# Fitting a minibinder to leucine–tRNA ligase

A methionine lies among valines, isoleucines and lysines on the strands of this site in bacterial leucine–tRNA ligase, offering a flexible, nonpolar side chain to a 71-residue minibinder. All structures and the direction of every binding change are computed, with no measurement to confirm them.

Target: MLNECGLPEYEEKYLTRNIVTYVVQVNGKIRGKLEVPIDINPENLQTKALEIENVQRFLQGLNIKKIIVVPGKMVSIAAGK

Starting binder: SPLNVSPEDADILLDMLAENSERARRVVRLARAGRRRAALRLIREVVPGLSPGDEDERNNLEAIRMIVASQ

The predicted pose of the binder on its target:
């Protein structure tokens, strides 16, 4: 009984592909992960990365110096006083 | 190269990525010594042998590969 949820075959290929995992690093240490569409725009990706609670914890008291995106792999946040 | 990262940004990234593992440090050291092909070859040899539990290191090494190849 494949697709018993009544799905026609129209979108099965869209339900499981196009999602990639980004690691989010603060000063070289992994502080979070995101599951996002592969075609996410960089601004939205950075916003989601900054919203991660654990990332916020490690940014507390620091100024963001630079955010660098490696497509399909990571968001790297350089931060310091 | 599909990655368009400035040389300055590439340096910052490689500094941070090298701190994540001894393999990452070794690859970055090779690349900075002008042995780019050797660095890329080492990644290509190591990544397939990583276990599922090494996903963070796999992701890290693949990021290094993309950055080094783009320079």
């Amino acid at each position: 009984m494949l697709n018993e949820c009544g799905l026609p075959e129209y979108e099965e290929k869209y339900l499981t592909r196009n999602i990639v995992t980004y690691v989010v690093q603060v000063n070289g240490k992994i502080r979070g992960k995101l599951e996002v569409p592969i075609d996410i725009n960089p601004e939205n990706l950075q916003t989601k990365a900054l919203e991660i609670e654990n990332v916020q914890r490690f940014l507390q008291g620091l100024n963001i110096k630079k955010i660098i995106v490696v497509p399909g792999k990571m968001v790297s946040i350089a931060a310091g006083k | 190269s599909p990655l368009n990262v400035s040389p300055e940004d590439a340096d910052i990234l490689l500094d941070m990525l090298a701190e994540n593992s001894e393999r990452a440090r070794r690859v970055v050291r090779l690349a900075r010594a002008g042995r780019r092909r050797a660095a890329l070859r080492l990644i290509r040899e190591v990544v397939p042998g990583l276990s599922p539990g090494d996903e963070d290191e796999r992701n890290n090494l693949e990021a290094i590969r993309m950055i080094v190849a783009s320079q």

That methionine is target M74. The binder meets the site with helix 1, helix 4 and an N-terminal loop. Each round makes swaps in the running best, initially the starting binder. Residues belong to the binder unless marked as the target's.

## The N-terminal loop and both contact helices

Round 1 tries L3G+L13F+N60S, and predicted binding is reduced. Glycine gives up the loop's packing on target V70 and P71. F13 reaches beyond target I68 to its neighbors, while S60 only grazes the surface. The binder shifts, so the lost leucine, the added bulk or both may be responsible.

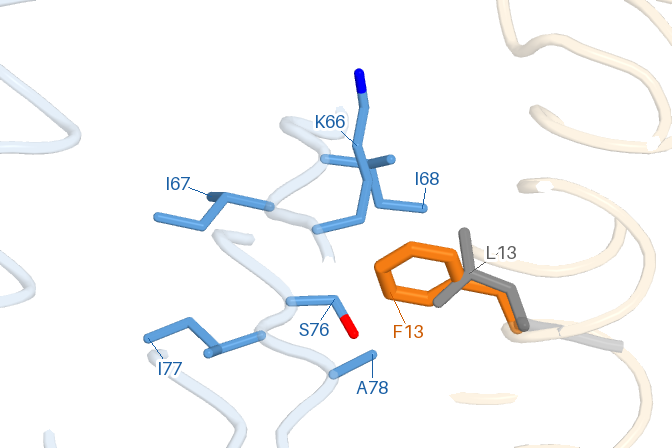
L13F near target K66, I68 and S76, with the old binder laid onto the new pose, the old side chain gray, the new orange and target residues blue. Throughout, dashed lines are the polar contacts of just the one model drawn; the text counts only contacts that most of the models share.

In round 2, L3Y+N60E+E62Y underperforms in silico. E60 gains a salt bridge to target K29, but Y3 merely brushes target P71, and Y62 loses the glutamate's contact with target K73. In the shifted pose, the new charge pair apparently cannot offset the lost packing.

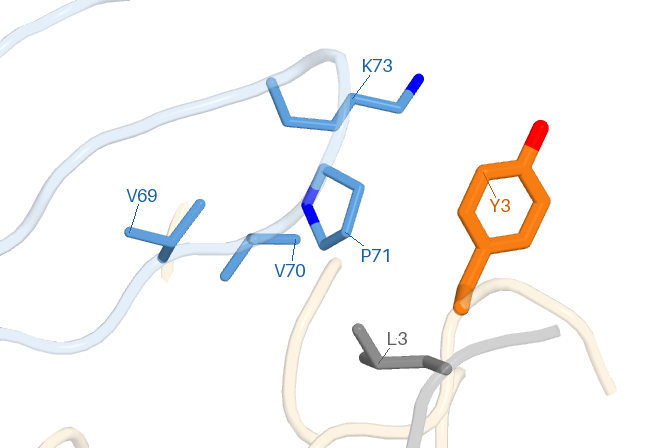
L3Y beside target V70 and P71.

With L13W+N20H+A63D in round 3, predicted affinity falls. The binder moves, and both W13 and D63 hydrogen-bond to target Q25. H20 loses the asparagine's bond to the backbone of target G28, and a charge replaces the alanine that rested on target M74, plausibly a poor exchange in nonpolar surroundings.

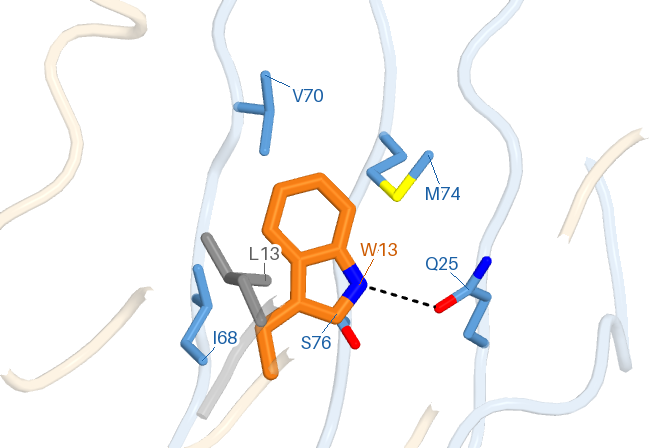
L13W among target Q25, V70, M74 and S76.

Round 4, L3Y+D9Q+L13I, is predicted to bind far more weakly. No reliable pose emerges, so the new contacts are unknown. Removing the charge that pairs D9 with target K66 is one possible cause.

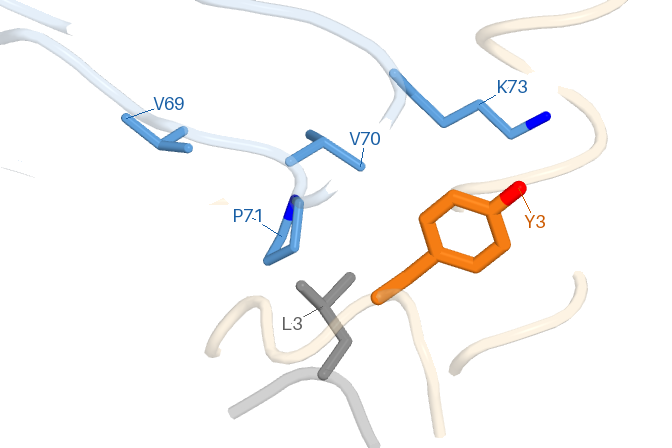
L3Y with target V70, P71 and K73.

## Around the target's Q25–I30 turn

Round 5 tests N60L alone, and the predicted effect is negative. N60, in helix 4, only skims target Q25, and leucine finds no stable partner. These contacts do little to explain the loss.

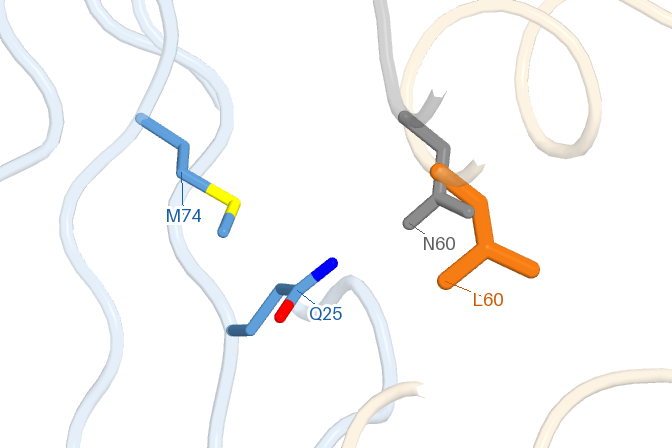
N60L near target Q25 and M74.

Round 6 makes N20H, still on the starting binder, and predicted affinity rises sharply. This helix 1 residue moves its hydrogen bond from the backbone of target G28 to that of target N27, and now lies against target K29. A ring that can both bond and pack probably suits this turn. Elsewhere, L13 gains target M74 and E55 gains target I30, although L3 leaves target P71. The same swap appears in round 3, where its companions evidently mask the benefit. This variant becomes the running best.

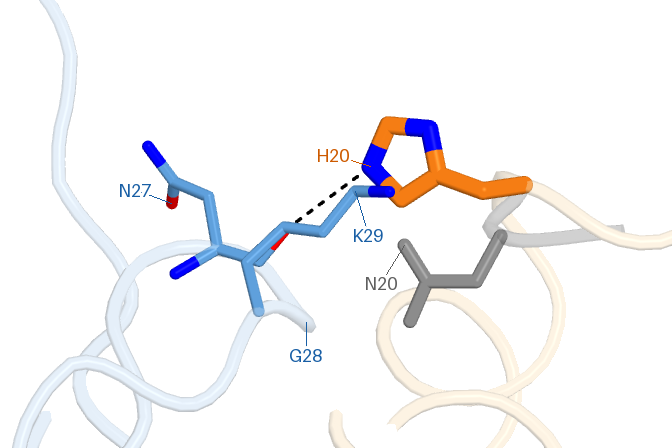
N20H at target N27, G28 and K29, with the old binder laid onto the new pose.

In round 7, E57Q+N59V+N60L underperforms badly in silico. V59 moves from target I30 to target V23 and K73. In the running best, N60 hydrogen-bonds to target Q25 and the target G28 backbone; leucine cannot, and rests on target I30 instead. H20 also loses its backbone bond, so weaker polar anchoring may contribute. Position 57 has no lasting contact before or after.

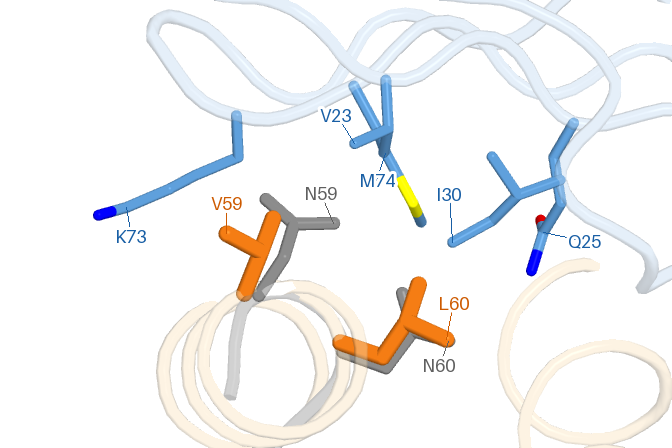
N59V+N60L near target V23, Q25, I30 and K73, with the old binder laid onto the new pose.

Round 8 tries M16Q+N59V+N60L, and predicted binding is improved. Where M16 lay against target N27 and A78, Q16 meets target N27 and G28 and hydrogen-bonds to target S76. V59 and L60 both settle on target M74, V59 also touches target V23, and H20 switches its bond to the target G28 backbone. Rounds 5 and 7 suggest that L60 depends on its context, and no variant isolates M16Q. All three swaps join N20H in the running best.

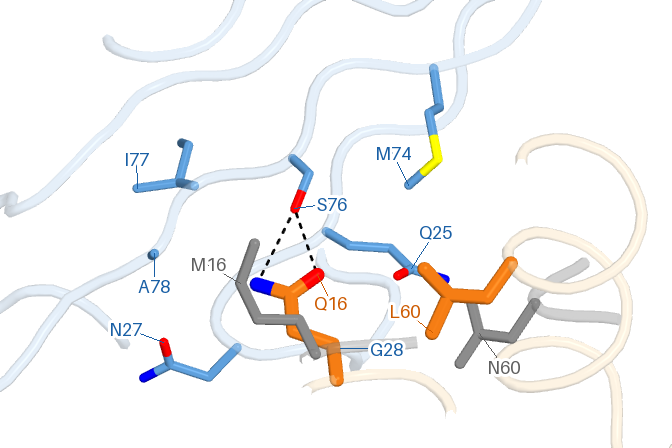
M16Q+N60L with target N27, G28, M74 and S76.

## Helix 4 and its neighbors

With I12K+L60I+E62D in round 9, predicted affinity falls steeply, and the binder cannot be placed with confidence. The swaps put a charge near target K66, reshape the side chain on target M74 and shorten the acid paired with target K73. Any of these could be costly.

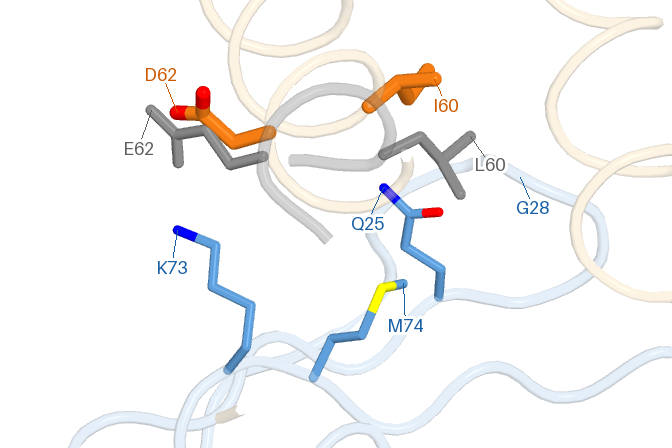
L60I+E62D near target K73 and M74, with the variant laid onto the earlier pose.

Round 10, Q16E+D56N+M66Y, is predicted to bind much more weakly. Yet E16 keeps the bond to target S76, N56 keeps those to target Q25 and I30, and Y66 extends from target K73 to target V70 and P71. H20, however, loses its hold on target G28 and K29. That indirect loss may matter, since the swapped residues' own contacts explain little.

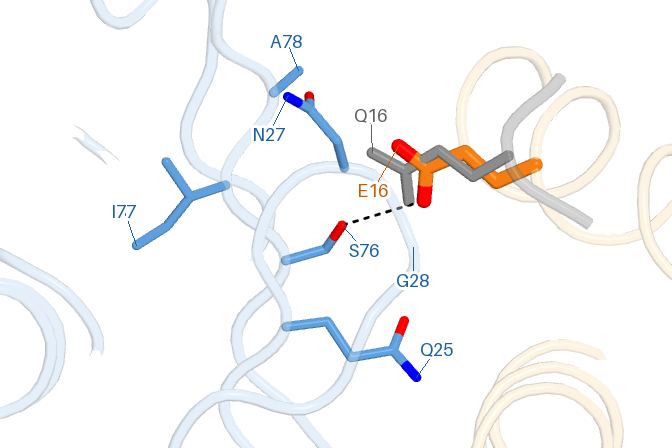
Q16E beside target N27, G28 and S76.

For D56P+L60Y+M66Q in round 11, the predicted effect is strongly negative. No dependable pose is available, but proline lacks both a backbone NH and a polar side chain, so it probably cannot reproduce the bonds from D56 to target Q25 and I30. Tyrosine may also crowd target M74.

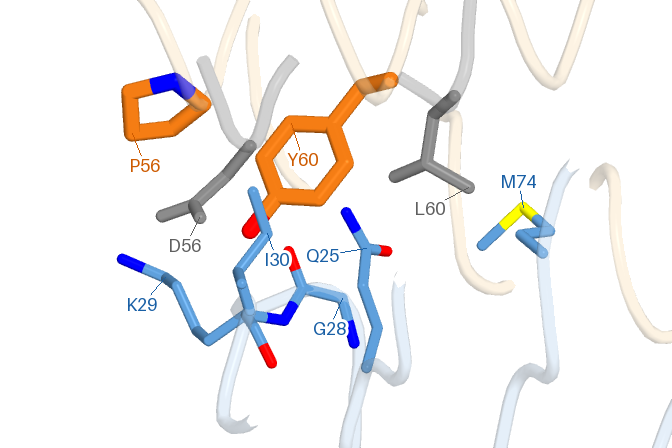
D56P+L60Y near target Q25, I30 and M74, with the variant laid onto the earlier pose.

Round 12 brings E62R+A63L+M66H, and predicted binding is greatly reduced. Reversing the charge at position 62 removes the salt bridge to target K73, although H66 still touches that lysine. L63 keeps target M74 but trades target V70 for target K73. Q16 loses its bond to target S76, suggesting that the disturbance spreads to helix 1.

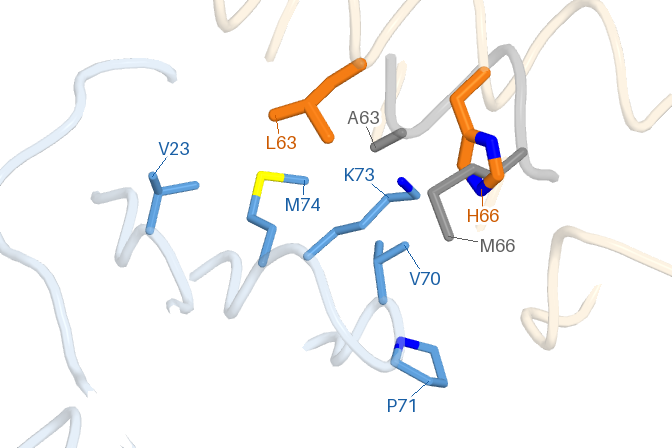
A63L+M66H around target V70, K73 and M74.

In round 13, L3R+D9L+A63P underperforms by a wide margin in silico, leaving the pose uncertain. L9 cannot form the salt bridge to target K66, and R3 adds charge where leucine met target P71. Proline may also distort helix 4 where it faces target V70 and M74.

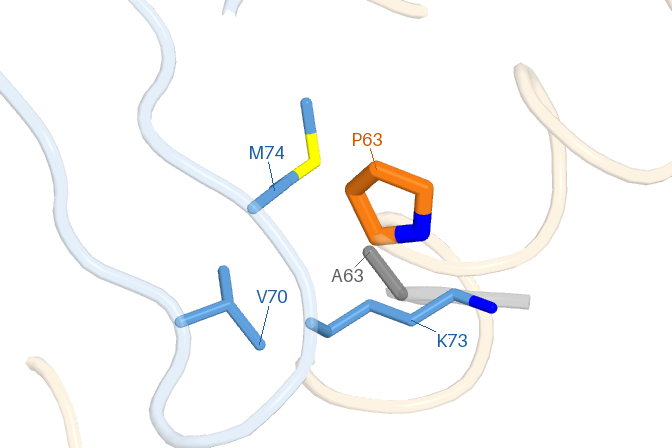
A63P by target V70, K73 and M74, with the variant laid onto the earlier pose.

## The flanks at target I30 and K66

Round 14 combines E55W+V59M+E62Q, and predicted affinity falls markedly. W55 leaves target I30 for target V23 and K33, M59 exchanges target M74 for target K73, and Q62 touches that lysine without a salt bridge. The binder shifts and I12 loses target K66 and I68, perhaps because the larger side chains need room.

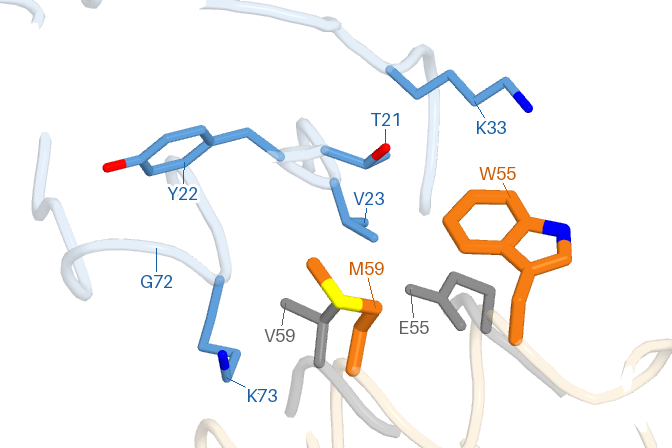
E55W+V59M near target V23, K33 and K73, with the old binder laid onto the new pose.

I12V+E55D+A63L, in round 15, is predicted to bind far more weakly. V12 retains target K66 and I68, but the shorter D55 loses target I30, and the pose changes. As in round 12, L63 leaves target V70 and Q16 loses target S76. The repetition suggests that position 63 has little spare room, though A63L is never tested alone.

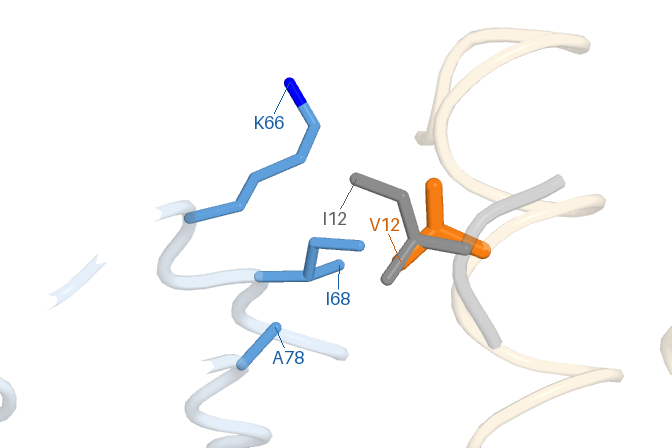
I12V against target K66 and I68.

Round 16 tries D9M+E62A+I67V, and predicted binding is severely reduced, with no trustworthy pose. Binder I67 has only a glancing contact with target V70 beforehand, so the likelier cause is removing the acids that pair with target K66 and K73.

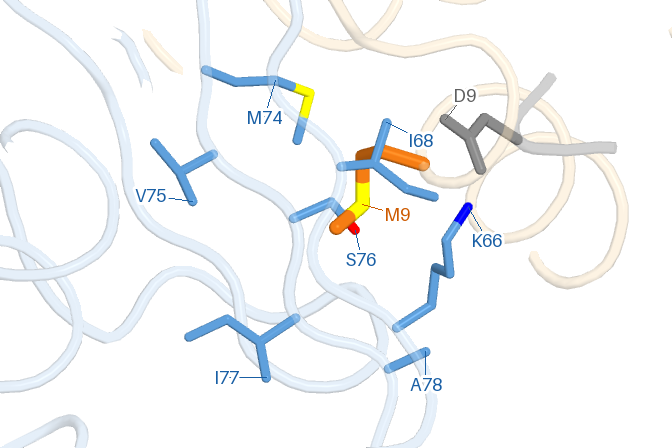
D9M near target K66 and I68, with the variant laid onto the earlier pose.

## The interface as a whole

The overall best comes from round 8. It carries M16Q+N20H+N59V+N60L, has a confidently modelled interface and is predicted to bind far more tightly than the start.

Best design: SPLNVSPEDADILLDQLAEHSERARRVVRLARAGRRRAALRLIREVVPGLSPGDEDERVLLEAIRMIVASQ

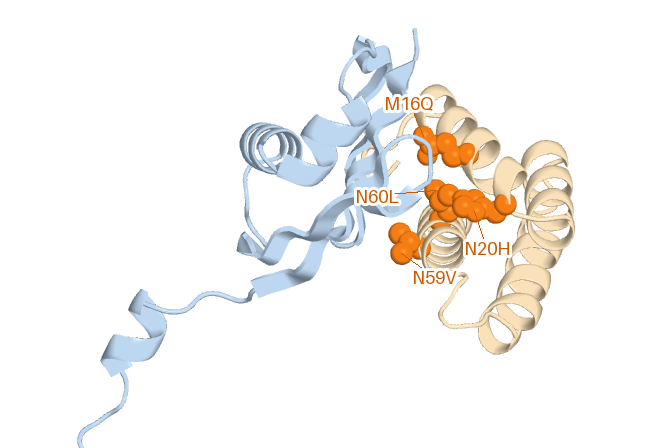
The final complex, with the target pale blue, the binder pale orange and side chains that differ from the start as orange spheres.

The predictions favor polar side chains along the target's Q25–I30 turn. Histidine at 20 has the clearest support, as the only swap to improve predicted binding alone. D56 also bonds to that turn, and Q16 links it to target S76. Over target V23, V70 and M74, the favored residues are nonpolar and modest in size: V59, L60 and a small A63. I12 and L13 cover target I68, L3 meets target P71, E55 reaches target I30 and M66 lies along target K73. The acids D9 and E62 complement target K66 and K73.

The predictions argue against removing those acids, placing proline in helix 4, replacing L3, or adding bulk or charge at 63. These cautions come from combined swaps, so each is an inference about its position.